Interviewer: The target is CutA, a divalent-cation tolerance protein from Shewanella: MQNKLLLVITTLPSKESATELAKELIEKKLAACIQISAPVCSIYLWQDKVCEEQEYQLQIKCTQACYSVLEQTISQRHPYQVPEIIAIAINDGLPEYINWVNEVTST

The starting design is an 89-residue minibinder: GKKLSEEEFLELRQSVWKDLRKALRYAGKGDEEKAEEALERAFRKIREAGVEDTEEAYRKILRLVKENEGPREPFRLLDEFLYRNFIEQ

A model of the two together, with the target as the first chain:
Amino acid sequence: MQNKLLLVITTLPSKESATELAKELIEKKLAACIQISAPVCSIYLWQDKVCEEQEYQLQIKCTQACYSVLEQTISQRHPYQVPEIIAIAINDGLPEYINWVNEVTST
Amino acid sequence: GKKLSEEEFLELRQSVWKDLRKALRYAGKGDEEKAEEALERAFRKIREAGVEDTEEAYRKILRLVKENEGPREPFRLLDEFLYRNFIEQ
């Protein structure tokens, strides 16, 4: 594959901000397709306490070429100081889908 | 009406998010006075942008900041309040 696809995961506290971020990433052609989850339960340590809170997960399909600008955009638009932003390499996929992702994202 | 442009709304949102982050940080350090000051600054900006009634939202979010049981619920309530008041569907 000439351009590796990535699944990028981030979470946001509200449906409204998740939707707005997702639309911005698509409009800027930094991502091809984004799913916003139903509410998920996030369990984590914060200030030495176990917190249990609700969030929305964004499942972002993009390319390696877009990743650094995508990451910067998410970080700049995110309410948290250190947001969850992680990338998983996509090893395989329907060739037509992979081609489409490359066609609709900018370089 | 007195609606913000998209750009103005995003600037306000980023600014009040920064204030809420500070409020939560101060609360985590036990500095309730500075935590309250930071949150009040956020709500002053919201009122100056044209929202007349902020008291209930302020009190709810301040209580959560002082309880210090997690950062995400205060952000969720703030976002819902902002979008309800500046973005209509």

How does it sit?

Designer: Mainly on helices 1 and 4. From helix 1, W17 rests against target S17, H78 and P79, and R21 reaches the target's P79–Q81 loop. From helix 4, P71 and R72 meet the strands carrying target Y44, W46, E53 and E55. Binder F75 covers target P13, P79 and Y80, while D79 and Y83 face the target's S14–E20 stretch. All structures and effects here are computed, from comparisons of predicted interfaces, and none is measured.

Interviewer: What does R21Q/G28F/E80W do in the opening round?

Designer: It is expected to hurt badly, and no reliable pose emerges. Binder R21 had hydrogen-bonded to the backbone of target P79 and lain against Y80 and Q81, whereas G28 in helix 1 and E80 in helix 4 only grazed the target. Glutamine may be too short for arginine's job, but the added bulky rings could also be responsible.

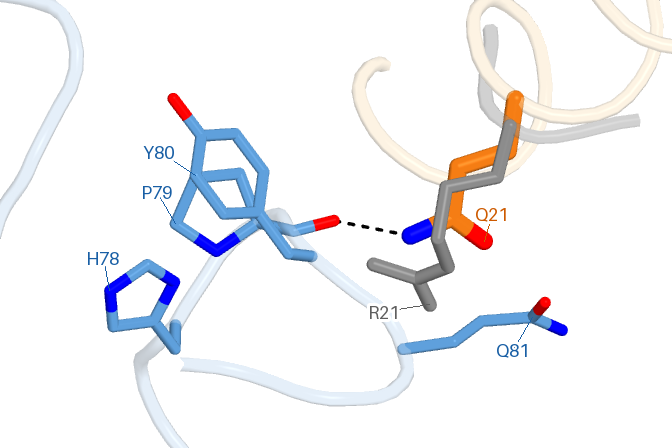
R21Q beside target H78, P79, Y80 and Q81, with the old side chain gray, the new one orange and target residues blue. Dashes in these pictures mark polar contacts in a single prediction; a bond that most other predictions lack is treated as absent in the text.

Interviewer: And Q14M/R72A/Y83W?

Designer: Predicted affinity rises, making this the running best. Binder A72 gives up arginine's hydrogen bonds to target Y44 and Y80 and its salt bridge to E55, but keeps the backbone bond to E53 and fits against P13, E53 and E55. M14, in helix 1, loses a hydrogen bond to target Q76's backbone, and W83 lies on target E16. Binder L24 gains a backbone bond to target Q47. Perhaps a small residue at 72 lets the binder settle better, though no swap is isolated.

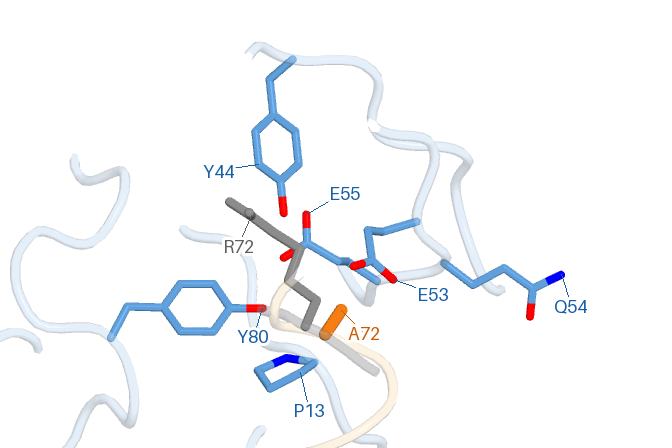
R72A among target P13, Y44, E53, Q54, E55 and Y80.

Interviewer: With those carried forward, how does R21E/D79E fare?

Designer: It is inferior by the score. Binder E21 merely brushes target Q81 and cannot donate a hydrogen bond to P79's backbone. Binder E79 loses aspartate's hydrogen bond to target S14, and its longer side chain brings negative charge near target E20. Either change could explain the drop.

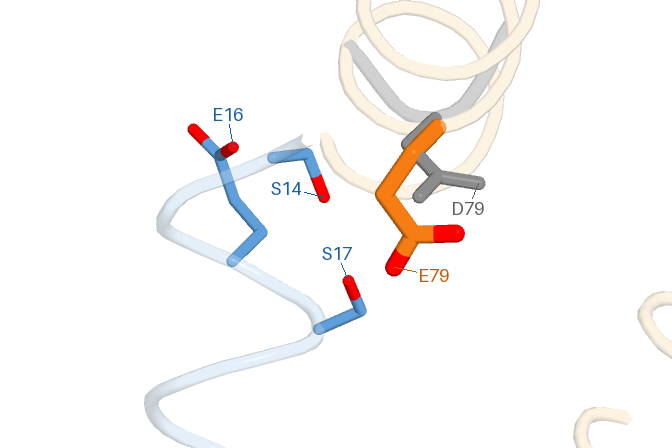
D79E near target S14, E16 and S17.

Interviewer: What about W17V/P71F/E80N?

Designer: That is predicted to be harmful. Binder V17 still reaches target P79, but lacks tryptophan's spread across S17 and H78. F71 leaves target Y44 and W46, lying instead against P79 and Y80, and binder E73 loses its backbone bond to target E53. N80 removes a likely repulsion with target E16, apparently too little to offset the lost packing.

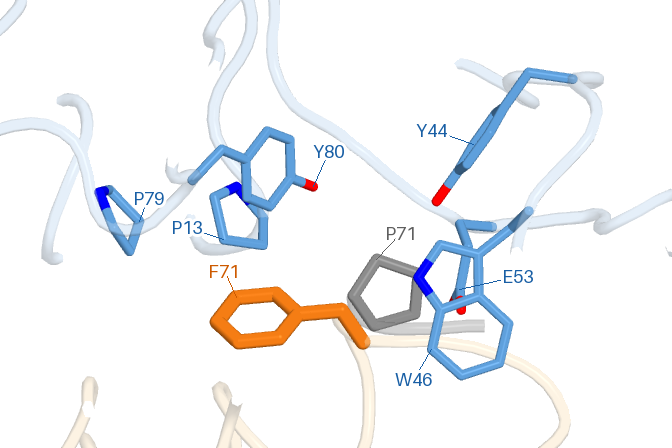
P71F with target P13, Y44, W46, E53, P79 and Y80.

Interviewer: How does R21Q/A72E compare with the running best?

Designer: Predicted affinity falls sharply, with no dependable placement of the binder. The pair removes R21's hold on the target loop and puts an acid where alanine sat against target E53 and E55. Repulsion is plausible, but R21Q has already appeared in a large drop without A72E.

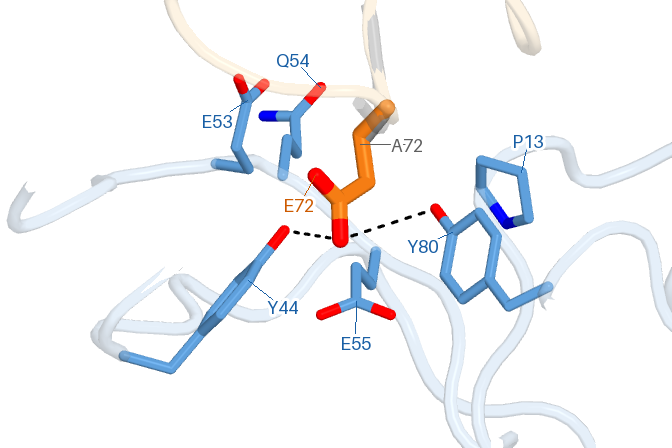
A72E amid target P13, Y44, E53, Q54, E55 and Y80.

Interviewer: What happens with R21K/F75M?

Designer: The pair is expected to hurt. Binder K21 preserves the hydrogen bond to target P79's backbone, but no longer lies along Y80 and Q81. Binder M75 keeps target P13 and P79 while losing Y80. The flat faces of arginine and phenylalanine probably suit that tyrosine better than slim, flexible chains do.

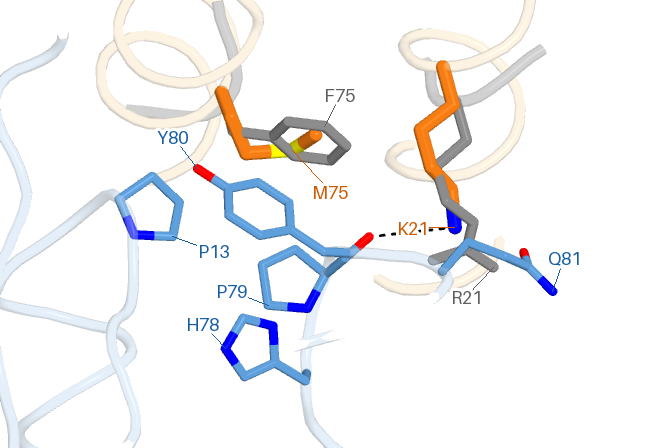
R21K and F75M beside target P13, H78, P79, Y80 and Q81.

Interviewer: And L10I/R13K?

Designer: It is superior by the score and becomes the running best. Both swaps are in helix 1. Binder K13 maintains arginine's salt bridge to target E20, and I10 loses leucine's faint touch on that same residue. The contacts don't explain the gain.

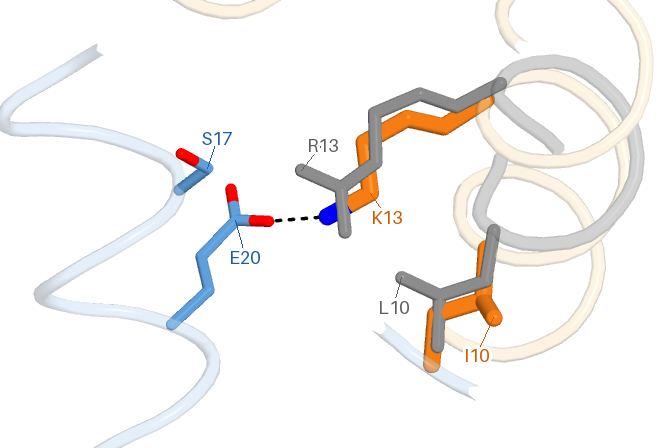
R13K and L10I near target S17 and E20.

Interviewer: Building on that, what does I10R/V16A/N68G do?

Designer: It is predicted to be helpful, so all three are kept. That is hard to read from the contacts. G68, in the loop before helix 4, surrenders asparagine's packing on target W46 and its hydrogen bond to Q47. Binder R10 sits near the like-charged target R77, and A16, in helix 1, makes no lasting contact, just as valine made none. Binder W83 does gain packing on target E20. Glycine may relax the loop, and alanine may steady the helix, but these are guesses.

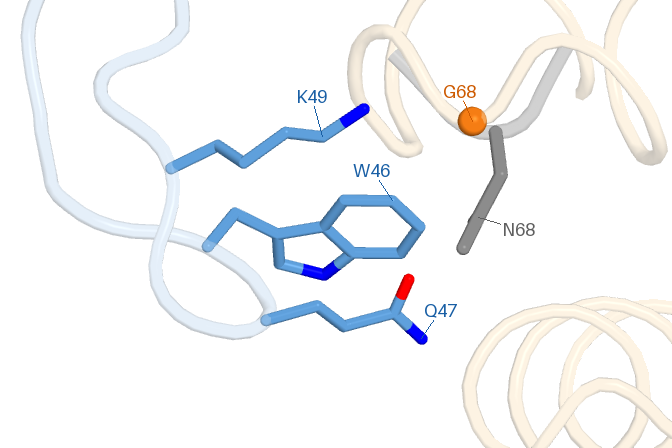
N68G next to target W46, Q47 and K49.

Interviewer: Where does F9M/G28P/E88D land?

Designer: Predicted affinity falls steeply. Binder P28 now presses on target Q47. M9 in helix 1 loses a marginal contact with target E20, and D88 in the tail is clear of the like-charged target E16. These small changes hardly account for the drop. Proline could distort helix 1, or losing F9 could loosen the binder's own packing.

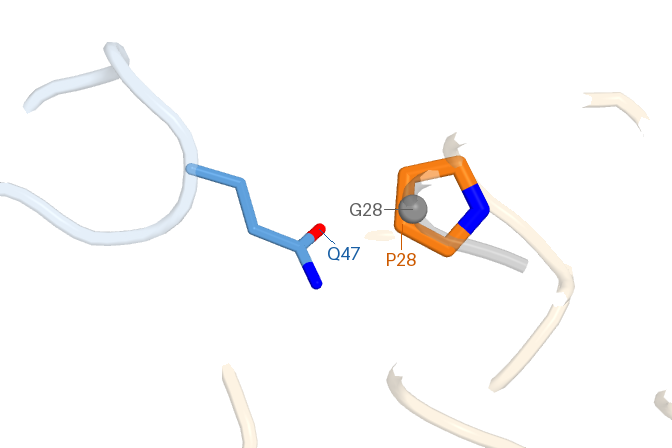
G28P against target Q47.

Interviewer: What comes of F75M/W83Y?

Designer: This one is expected to hurt. Binder M75 again loses target Y80. Binder Y83 stays on target E16 and trades packing on E20 for a hydrogen bond. An exposed hydrogen bond competes with water, so it may be poor compensation for lost aromatic surface.

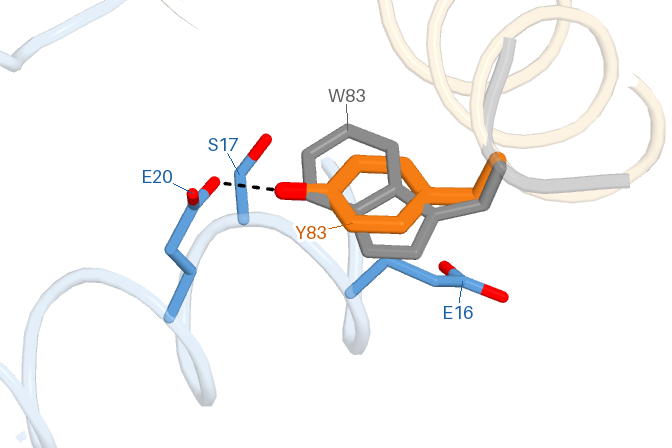
W83Y alongside target E16, S17 and E20.

Interviewer: And E69I/A72S?

Designer: It is inferior by the score. Loop position 69 only skims the target with either residue. Binder S72 hydrogen-bonds to target Q54's backbone, but loses alanine's contact with P13 and its backbone bond to E53. New backbone bonds form from the binder's loop to target K49 and Y44, while binder E73 comes near the like-charged target E53. The segment seems to shift into a less favorable seat.

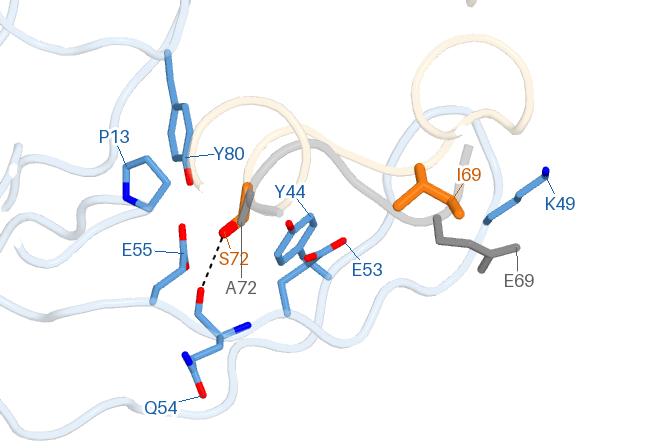
A72S and E69I with target P13, Y44, K49, E53, Q54, E55 and Y80.

Interviewer: How about G68E/E69K/F75G?

Designer: It is predicted to be very harmful, leaving the pose uncertain. The binder's loop positions had only light contacts, so I suspect F75G most. It strips away the ring covering target P13, P79 and Y80, and puts a flexible glycine inside helix 4.

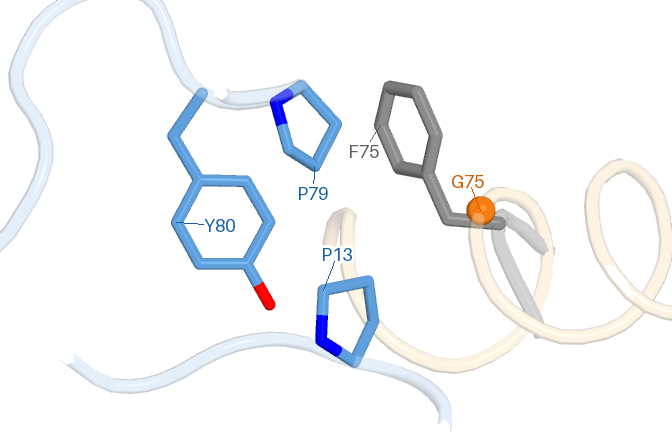
F75G facing target P13, P79 and Y80.

Interviewer: What does K13I/R21Y/R25F give?

Designer: A large fall in predicted affinity, and no trustworthy complex. Helix 1 loses K13, the salt-bridge partner of target E20, and R21, which in the running best hydrogen-bonds to both target Q81 and P79's backbone. Binder R25 only brushed target Q47. Greasier side chains probably cannot replace those polar links.

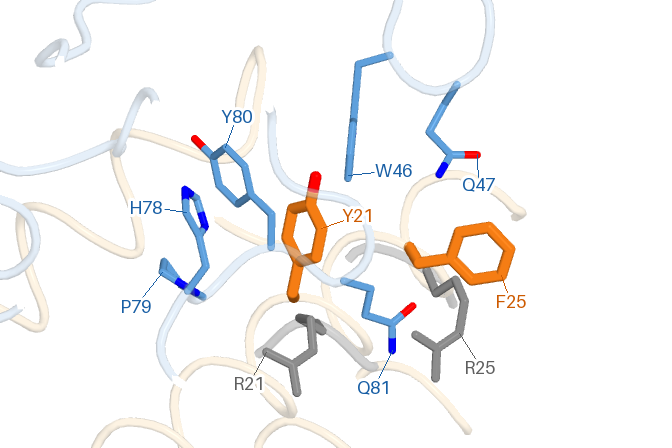
R21Y and R25F near target W46, Q47, H78, P79, Y80 and Q81.

Interviewer: And the round with G68D/G70F/W83K?

Designer: It is far inferior by the score, and the binder finds no clear position. Both loop glycines lay lightly against the target near W46, where larger residues might crowd the surface or restrict the turn. Binder K83 could in principle pair with target E16 and E20, but it forfeits the ring that rested on them.

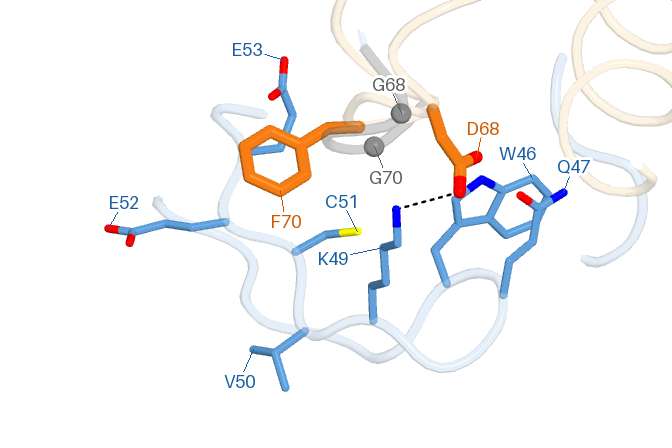
G70F and G68D by target W46, Q47, K49, V50, C51, E52 and E53.

Interviewer: What is the outlook for R21F/D79A?

Designer: It is expected to hurt severely, with no settled pose. Binder D79 had hydrogen-bonded to target S14 and S17, which alanine's methyl cannot do. Likewise, phenylalanine offers a flat face at binder position 21 but none of arginine's hydrogen-bond donors. Both helices thus lose a likely anchor.

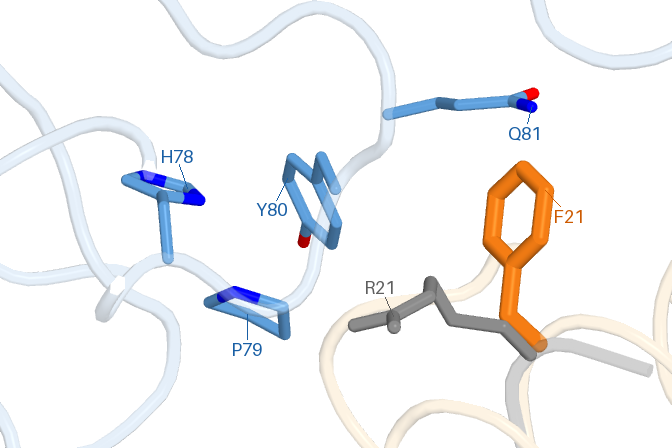
R21F beside target H78, P79, Y80 and Q81.

Interviewer: How does R21Q/L24D/P71K do?

Designer: Predicted affinity drops heavily, and the placement is unreliable. Besides losing R21, the binder puts charges at L24 and P71, which both lay on target W46, with P71 also on Y44. That aromatic patch presumably prefers nonpolar partners.

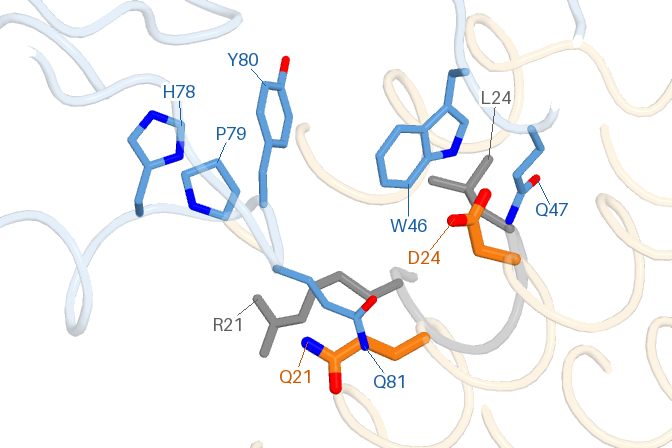
R21Q and L24D with target W46, Q47, H78, P79, Y80 and Q81.

Interviewer: And L24Q/R25K/W83Y?

Designer: It is predicted to be strongly harmful, although most contacts survive. Binder Q24 retains the packing on target W46 and the backbone bond to Q47, while K25 loses only a glancing touch. Y83 again hydrogen-bonds to target E20 in place of packing, and binder A72 loses its backbone bond to target E53. A polar group against W46 may be costly, but the contacts leave the size of the drop unexplained.

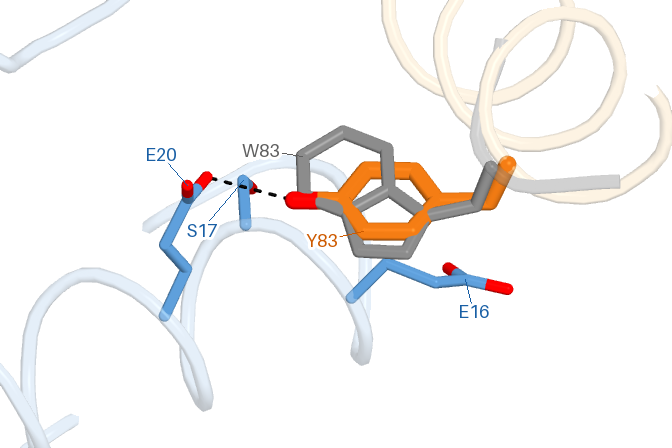
W83Y near target E16, S17 and E20.

Interviewer: Which design is best overall?

Designer: The one from round eight, carrying L10R/R13K/Q14M/V16A/N68G/R72A/Y83W relative to the start. It is far superior to the start by the score, and its interface is predicted with confidence: GKKLSEEEFRELKMSAWKDLRKALRYAGKGDEEKAEEALERAFRKIREAGVEDTEEAYRKILRLVKEGEGPAEPFRLLDEFLWRNFIEQ

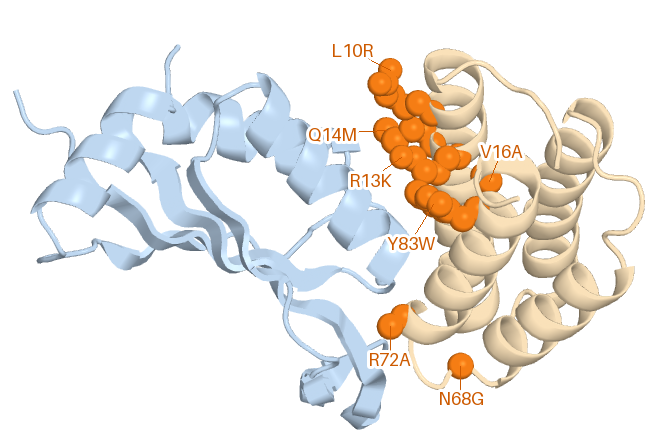
The whole final complex, with the target pale blue, the binder pale orange and side chains that differ from the start as orange spheres.

Interviewer: So what does this target want from a binder?

Designer: Swaps always came in groups, so each preference is an inference. The predictions favor covering the target's P79–Y80 loop with binder W17, F75 and R21. Every variant replacing that arginine fared worse, perhaps because it combines reach, a flat face and hydrogen-bond donors. They also favor nonpolar binder L24 and P71 on target W46, a small A72 against target E53 and E55, and glycines at 68 and 70 in the binder's loop. Along the target's S14–E20 stretch, they favor binder D79 for the serines, a positive residue at 13 for E20, and the broad ring of W83 over E16 and E20.

They disfavor shrinking the binder's aromatic anchors, putting polar or charged groups against target W46, moving acids toward target E20, E53 or E55, and placing proline within helix 1. Extra hydrogen bonds alone are no guide, since designs that gained them could still fall in predicted affinity, and designs that shed them could rise.